# Edits to a nanobody directed at a bacterial I42 family protease inhibitor

The target was a bacterial protein of the protease inhibitor I42 family, and the sequence used may represent a single domain of it. The site lay mostly on β-strands near the two ends of its chain, where exposed backbone runs beside hydrophobic and charged side chains.

Target sequence: MIDICLGERIRIRLPENATTGYRWAIDHVDQTLIETITTEPHYPSNAVGSGGEVEFIFQSKKIGSGEIALKHWRHWEGDSSITQRFLLHFNVRS

Starting nanobody: DVQLQASGGGSVQAGGSLRLSCVASQNIFYSFVAGWYRQVPGSQRERVALIFVGVINYAGSVEGRFTISRDNAKNSIYLQMNNLKPEDSAVYYCRAVREDEYWGQGTQVTVSS

The predicted pose of the binder on its target:
């Protein structure tokens, strides 16, 4: 559970090795409370055989409580391929 | 029983950079909500940045200029402060909280115009 102020951003960085075909994706978010700003890889550019990170950025737009749910999967294999889940509970206050 | 020691403060001209460090006496940062707060005399402590497992948040006034990071092997968190402004002058405190709450002693940052 984290508390943030209205207008602030939540950054979520998760390990990801894109060569496996597994990617983090949004499972669900409360779009009335937050909006997705960007999703982009943050791979170490020179790491041999590297895993890296993906960063999800959300911006709060309304006071309230909600959650962000992410899943690590191969989208073409569906939900049975999910290997990890991430759940963050948050409050937005003034 | 847990001690947090903040360091790295100092005096710098506007536009300059500083890097703060906070070392814990026990390995706690991997699971605690950790962060940096700052206080000007006569004001409340304000949140500057937090880090929790992969989650990062910054106060709006420092977004894009400050970067929080964690090194679990060194039991440490850091705050890289770039493009410093006179209004960033304050005592900076590190904090770690789960069921218990711990604060560092603080380190002074002074930015001259």

All structures, and every verdict on how an edit affected binding, came from computation rather than measurement. Residues are numbered sequentially along each chain, without an antibody numbering scheme.

In the starting model, the binder's second complementarity-determining region (CDR2) ran along a target strand. Binder Gly54 and Ile56 formed backbone-to-backbone hydrogen bonds with target Arg13 and Arg11, respectively, and the Ile56 side chain rested against both arginines. Binder Val55 packed against target Phe86 and Leu88, and binder Tyr58 against target Arg11. Binder Asn57 lay on target Ile4 and hydrogen-bonded to Glu8 and the Arg9 backbone. In the binder's framework, Glu63 formed a salt bridge with target Arg11, while Arg47 formed one with target Glu8 and sat near the target's like-charged Arg93.

Each design was made by editing the template, meaning the best binder up to that point.

## Ile56 to Phe and Ala59 to Gly

Changing Ile56 to Phe and Ala59 to Gly left predicted affinity about the same. Phe56 kept the backbone bond to target Arg11 and the packing against Arg13, but no longer packed against Arg11. Gly59, like the alanine, only grazed target Glu8, while binder Phe52 gained contact with target Ile2. The gain and loss may have offset each other, and the starting design remained the template.

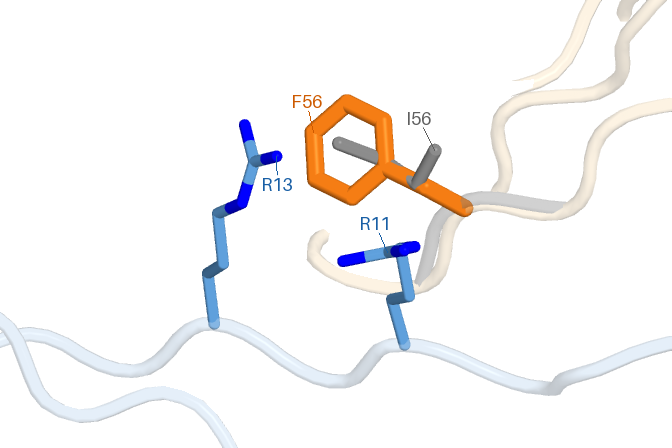
Binder Ile56 to Phe beside target Arg11 and Arg13, with the old side chain in gray, the new one in orange and target residues in blue. Dashes in these pictures mark polar contacts in a single prediction; the text goes by what most predictions agree on, which may be fewer bonds.

## Ile56 to Val and Tyr58 to Ser

Ile56 to Val with Tyr58 to Ser was strongly disfavored by the calculation. Both original side chains had lain against target Arg11, and the variant could not be placed reliably. Arginine offers a long packing surface, which the smaller replacements may have left uncovered.

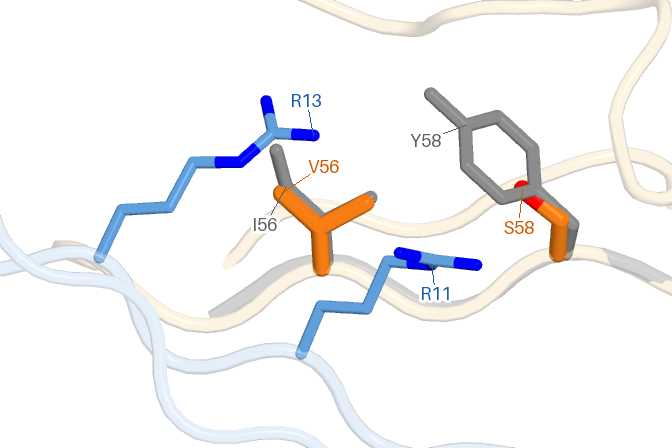
Binder Ile56 to Val and Tyr58 to Ser, with target Arg11 and Arg13.

## Ile56 to Gln and Tyr58 to Arg

Predicted affinity decreased sharply on changing Ile56 to Gln and Tyr58 to Arg. No dependable binding geometry emerged. The edits put polar groups where isoleucine and tyrosine had covered target Arg11, and the added positive charge may have been repelled there.

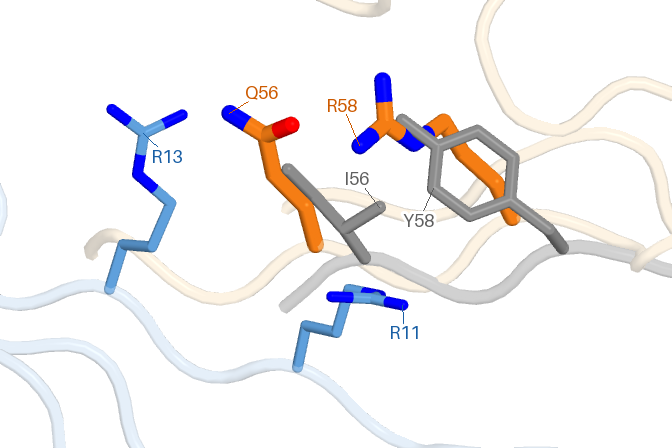
Binder Ile56 to Gln and Tyr58 to Arg, with target Arg11 and Arg13.

## Val55 to Tyr and Ile56 to Arg

The design carrying Val55 to Tyr and Ile56 to Arg greatly underperformed in silico, and its position on the target was uncertain. Tyrosine may have fitted poorly where valine met target Phe86 and Leu88, while Arg56 would have faced the like charges of target Arg11 and Arg13.

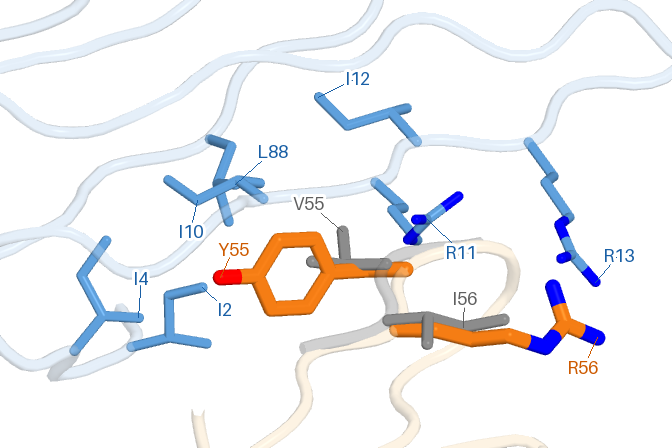
Binder Val55 to Tyr and Ile56 to Arg, laid onto the template's pose near target Ile2, Arg11, Arg13 and Leu88.

## Gly54 to Tyr and Tyr58 to Arg

Gly54 to Tyr with Tyr58 to Arg was expected to reduce affinity. Without a trustworthy model of the complex, the fate of the backbone bond from position 54 to target Arg13 was unknown. Exchanging the ring beside target Arg11 for a positive charge was again a plausible cost.

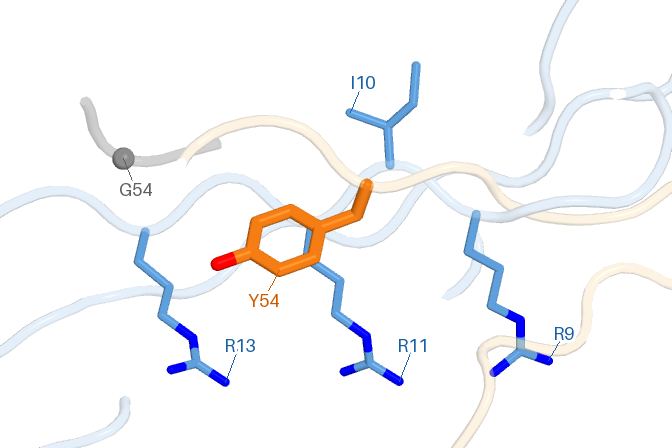
Binder Gly54 to Tyr, laid onto the template's pose, with target Arg9, Ile10, Arg11 and Arg13.

## Gly54 to Ser and Tyr58 to Asp

The modelled interface deteriorated severely with Gly54 to Ser and Tyr58 to Asp, and no convincing pose was found. Aspartate could in principle pair with target Arg11, but any attraction apparently failed to offset the loss of the ring, the change beside target Arg13, or both.

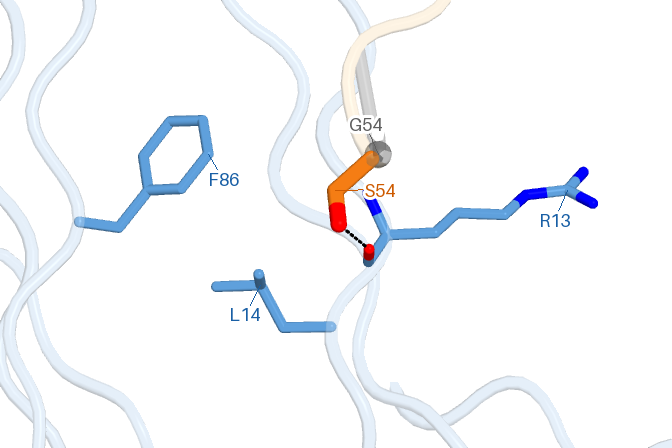
Binder Gly54 to Ser, with target Arg13, Leu14 and Phe86.

## Val33 to Ile and Phe52 to His

With Val33 to Ile in CDR1 and Phe52 to His in CDR2, predicted affinity increased. Neither original residue had touched the target consistently. The longer Ile33 just reached target Met1 and Ile2, while His52 made no lasting contact, so the contacts explain little of the gain. This design became the template.

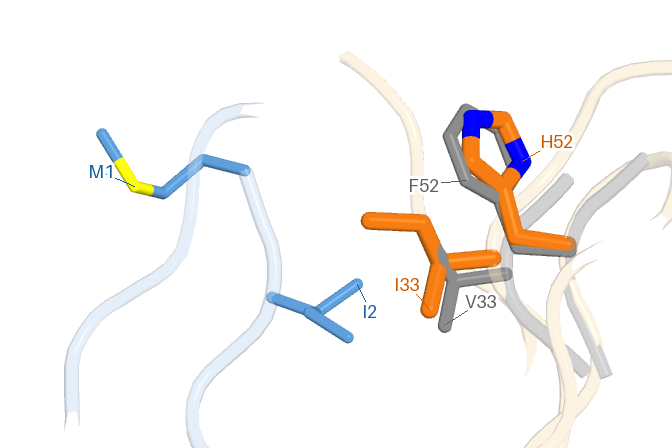
Binder Val33 to Ile and Phe52 to His, with target Met1 and Ile2.

## Tyr58 to Ala and Ala59 to Tyr

The calculation heavily disfavored Tyr58 to Ala with Ala59 to Tyr. In the template, Tyr58 had only brushed target Glu8, Arg9 and Arg11, and Ala59 had brushed Glu8. Moving the ring along by one residue nonetheless left no reliable pose, a loss that such light contacts do not readily explain.

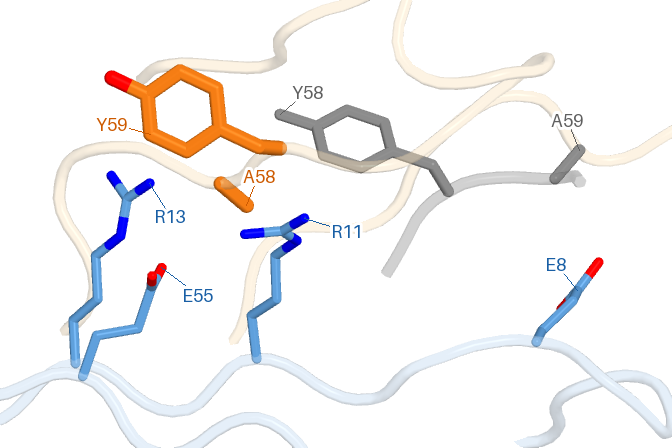
Binder Tyr58 to Ala and Ala59 to Tyr, laid onto the template's pose, with target Glu8, Arg11, Arg13 and Glu55.

## Gly54 to Pro and Ile56 to Thr

The design carrying Gly54 to Pro and Ile56 to Thr outperformed the template in silico. Pro54 preserved the backbone bond to target Arg13 and added packing against Ile12, Leu14 and Phe86. Thr56 kept the backbone bond to target Arg11 but gave up isoleucine's packing on the arginines. Proline's compact ring may have covered the hydrophobic patch while stiffening the loop, although neither edit was tested alone. Both were carried forward.

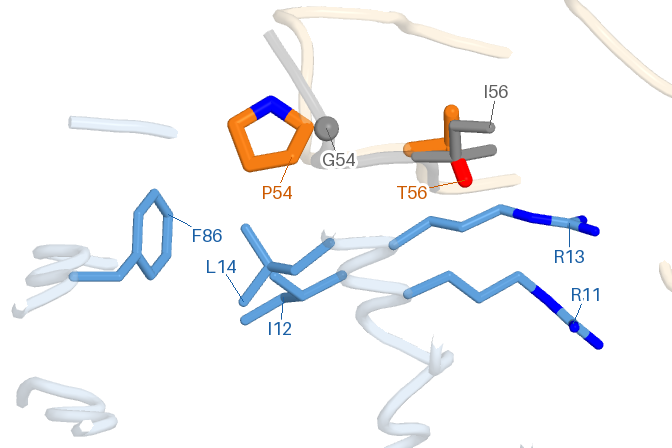
Binder Gly54 to Pro and Ile56 to Thr, with target Arg11, Ile12, Arg13, Leu14 and Phe86.

## Tyr30 to Asp and Ala59 to Leu

Tyr30 to Asp in CDR1, together with Ala59 to Leu in CDR2, was favored by the calculation. Position 30 had no persistent target contact before or after, and Leu59 still only skimmed target Glu8. Binder Arg47 lost its salt bridge to that glutamate. These contacts do not account for the improvement. Both edits entered the template.

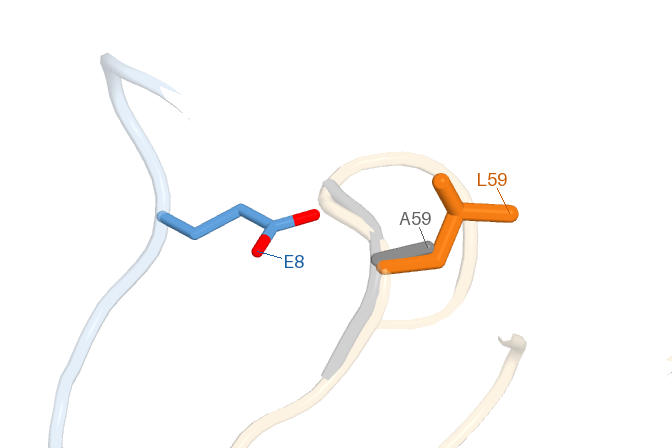
Binder Ala59 to Leu beside target Glu8.

## Val55 to Ala and Thr56 to Val

Val55 to Ala with Thr56 to Val was expected to reduce affinity greatly, and the binder could not be positioned with confidence. Alanine was probably too short to replace valine against target Phe86 and Leu88. Val56 retained threonine's shape without its hydroxyl, and its share of the loss could not be separated.

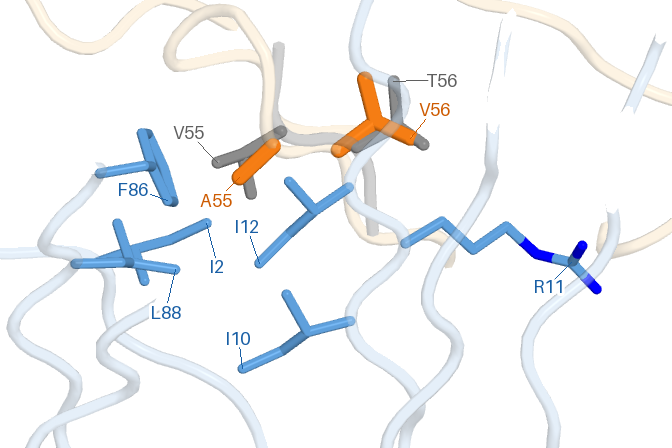
Binder Val55 to Ala and Thr56 to Val, with target Arg11, Ile12, Phe86 and Leu88.

## Thr56 to Ser and Leu59 to Asn

After Thr56 to Ser and Leu59 to Asn, predicted affinity decreased. Ser56 held the backbone bond to target Arg11, Asn59 stayed in marginal contact with target Glu8, and binder Arg47 regained its salt bridge to Glu8. The contacts offered no clear reason for the decline.

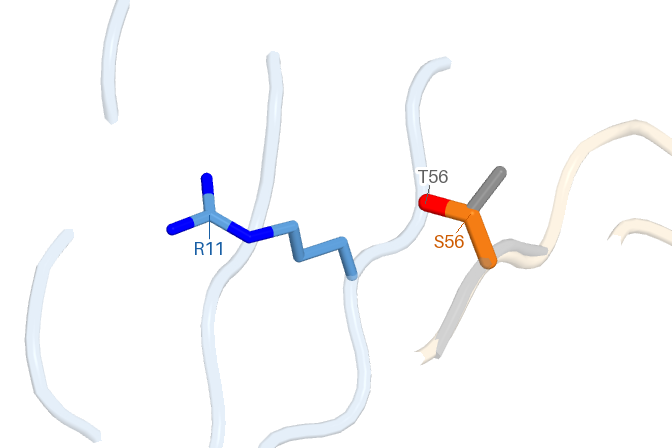
Binder Thr56 to Ser beside target Arg11.

## Leu50 to Tyr and Val55 to Thr

Combining Leu50 to Tyr with Val55 to Thr gave a design that badly underperformed in silico and had no well-defined pose. Leu50, in CDR2, had made only glancing contact with target Ile2. The bulkier tyrosine may have been hard to accommodate, and Thr55 would have brought a hydroxyl to the nonpolar surface of target Phe86 and Leu88.

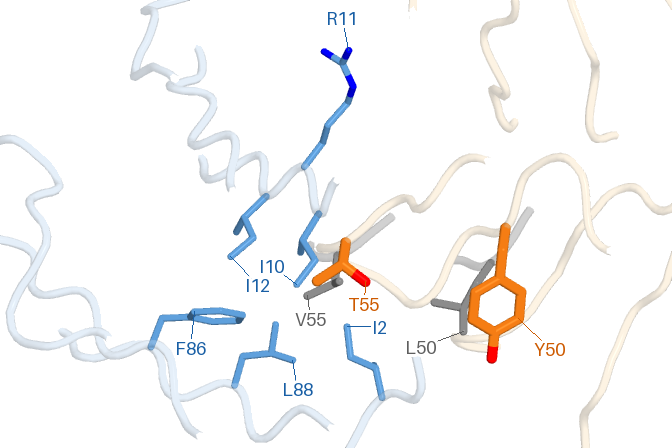
Binder Leu50 to Tyr and Val55 to Thr, with target Ile2, Ile12, Phe86 and Leu88.

## Pro54 to Leu and Thr56 to Phe

With Pro54 to Leu and Thr56 to Phe, the modelled interface deteriorated greatly. The backbone bonds survived, and Phe56 added packing against target Arg13. Leu54 still met target Leu14 and Phe86 but lost Ile12. Since Phe56 had appeared earlier in a neutral design, the loss of proline's fit or rigidity is the likelier cause, though the background differed.

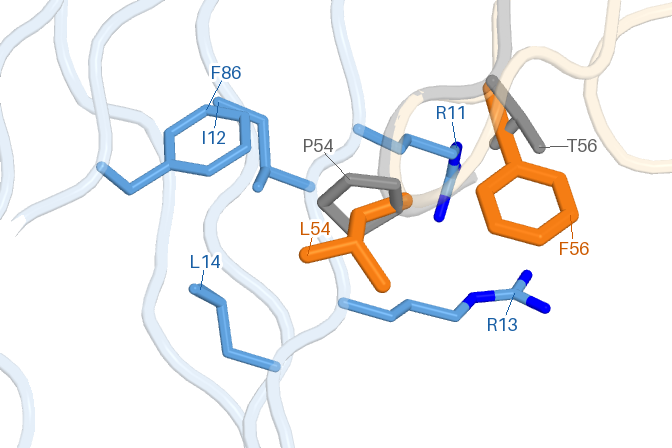
Binder Pro54 to Leu and Thr56 to Phe, with target Arg11, Ile12, Arg13, Leu14 and Phe86.

## Val55 to Leu and Asn57 to Tyr

Val55 to Leu with Asn57 to Tyr brought a steep decrease in predicted affinity, and no credible complex was obtained. Leucine, although hydrophobic, may have had an unsuitable shape for target Phe86 and Leu88. Tyrosine was unlikely to reproduce asparagine's hydrogen bonds to target Glu8 and the Arg9 backbone.

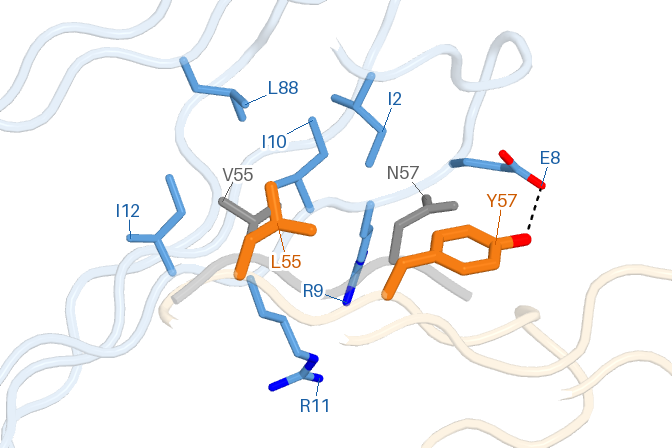
Binder Val55 to Leu and Asn57 to Tyr, with target Glu8, Arg9, Ile12 and Leu88.

## Pro54 to Val and Tyr58 to Arg

Pro54 to Val with Tyr58 to Arg was disfavored by a wide margin in the calculation, which left the pose unresolved. The edits removed the proline that lay on target Ile12, Leu14 and Phe86 and the tyrosine that lay on target Arg11. Lost packing and charge repulsion may both have contributed.

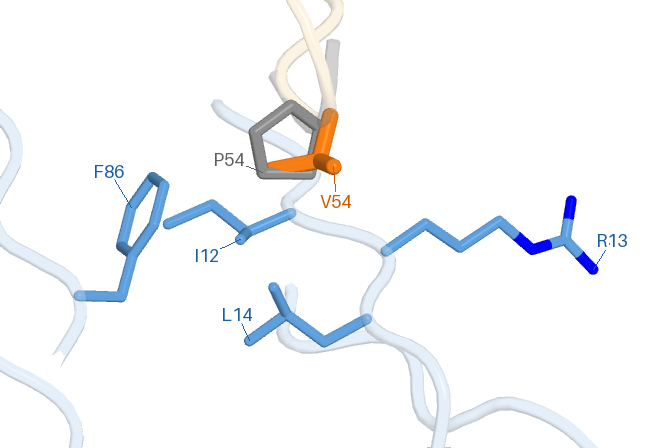
Binder Pro54 to Val, with target Ile12, Arg13, Leu14 and Phe86.

## Val55 to Tyr and Tyr58 to His

Changing Val55 to Tyr and Tyr58 to His was expected to reduce affinity substantially. Tyr55 kept contact with target Leu88 and reached Ile2 and Ile12, but left Phe86. His58 only grazed target Glu8, Arg9 and Arg11. The backbone of binder Gly60 gained a hydrogen bond to target Glu8 as binder Asn57 lost its own. The new contacts apparently did not make up for those displaced.

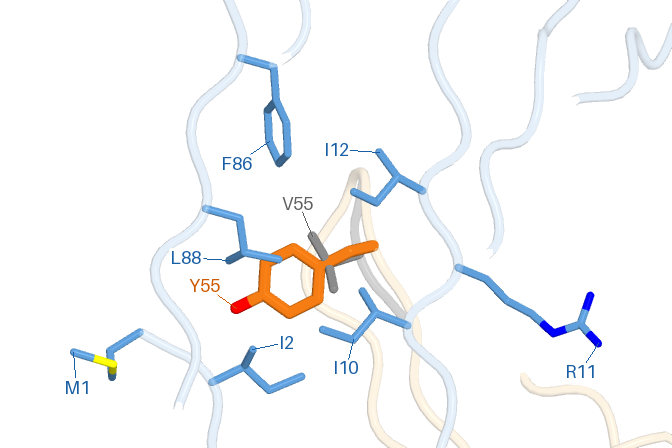
Binder Val55 to Tyr, with target Ile2, Ile12, Phe86 and Leu88.

## Thr56 to Leu and Asn57 to Arg

The design with Thr56 to Leu and Asn57 to Arg underperformed in silico. Leu56 kept its backbone bond and packed against target Arg11 and Arg13. Arg57 traded asparagine's contacts for a salt bridge with target Glu8, a hydrogen bond to the Asp3 backbone and packing on Ile10. However, the pose shifted: binder Arg47 lost its own bond to the Asp3 backbone, and binder Val55 left target Phe86, which may have outweighed the gains.

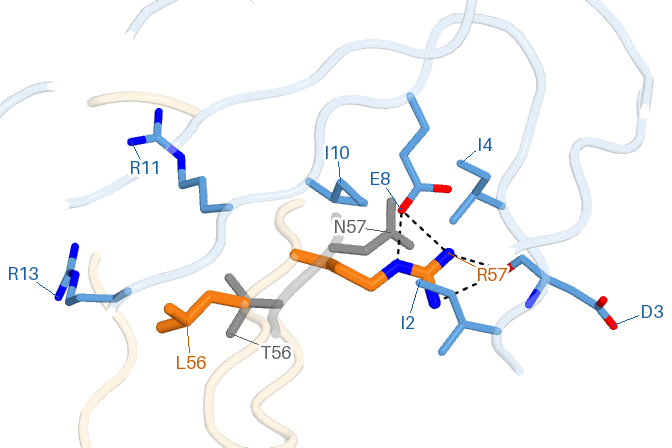
Binder Thr56 to Leu and Asn57 to Arg, with target Asp3, Glu8, Ile10, Arg11 and Arg13.

## Asn57 to Arg and Leu59 to Ile

With Asn57 to Arg and Leu59 to Ile, predicted affinity decreased sharply. Arg57 packed against target Ile2, Glu8 and Ile10 and bonded to the Asp3 backbone, while Ile59 scarcely touched Glu8. Binder Arg47 exchanged its Asp3 bond for a salt bridge with Glu8, and binder Tyr58 gained a backbone bond to target Arg9. Meanwhile, binder Pro54 lost target Ile12 and binder Val55 lost target Phe86. Both Arg57 designs thus gave up hydrophobic packing, suggesting that this long side chain unseated its neighbors.

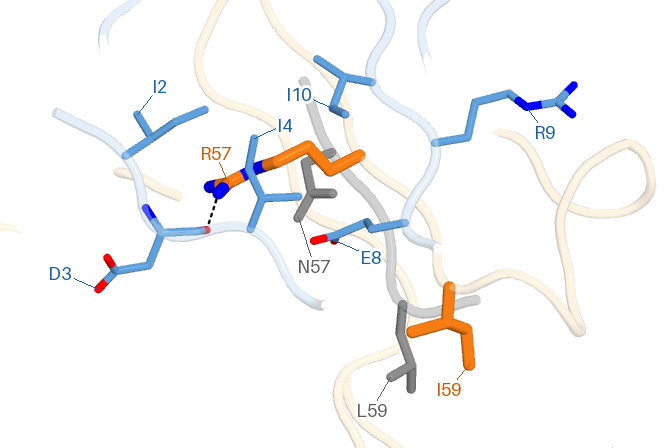
Binder Asn57 to Arg and Leu59 to Ile, with target Ile2, Asp3, Glu8 and Ile10.

## The final design

The best design overall was the template formed by Tyr30 to Asp and Ala59 to Leu, which also carried Val33 to Ile, Phe52 to His, Gly54 to Pro and Ile56 to Thr. It far outperformed the starting nanobody in silico, and its interface was predicted with confidence.

Final nanobody: DVQLQASGGGSVQAGGSLRLSCVASQNIFDSFIAGWYRQVPGSQRERVALIHVPVTNYLGSVEGRFTISRDNAKNSIYLQMNNLKPEDSAVYYCRAVREDEYWGQGTQVTVSS

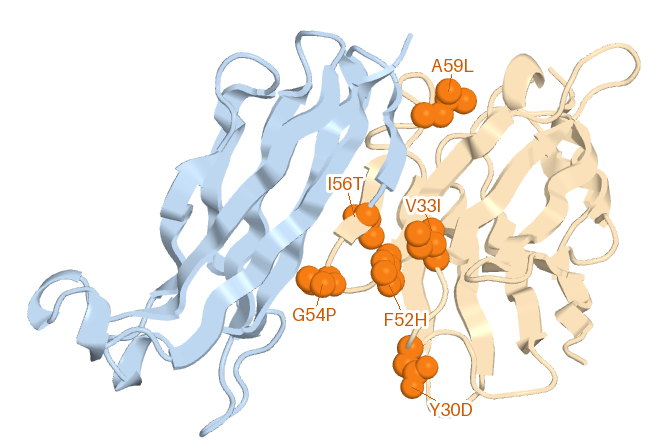
The whole final complex, with the target in pale blue, the binder in pale orange and side chains that differ from the start as orange spheres.

## What this target wants from a binder

The predictions favored an interface carried by binder positions 54 to 58, with the backbone at 54 and 56 bonded to target Arg13 and Arg11. Compact nonpolar side chains suited the hydrophobic patch: proline at 54 against target Ile12, Leu14 and Phe86, and valine at 55 against Phe86 and Leu88. Threonine sufficed at 56 alongside Pro54. Asparagine's short amide at 57 suited target Glu8 and the Arg9 backbone, and a tyrosine ring at 58 suited target Arg11. From the framework, Glu63 paired with target Arg11 and Arg47 bonded to the target's Asp3 backbone. Binder Ile33 with His52, and Asp30 with Leu59, were also favored, for unclear reasons.

Every design that replaced binder Val55, Asn57, Tyr58 or the acquired Pro54 was disfavored, although paired edits leave individual effects uncertain. The predictions argued against resizing position 55 or making it polar, against arginine at 56 to 58, and against gaining a salt bridge at the expense of hydrophobic packing.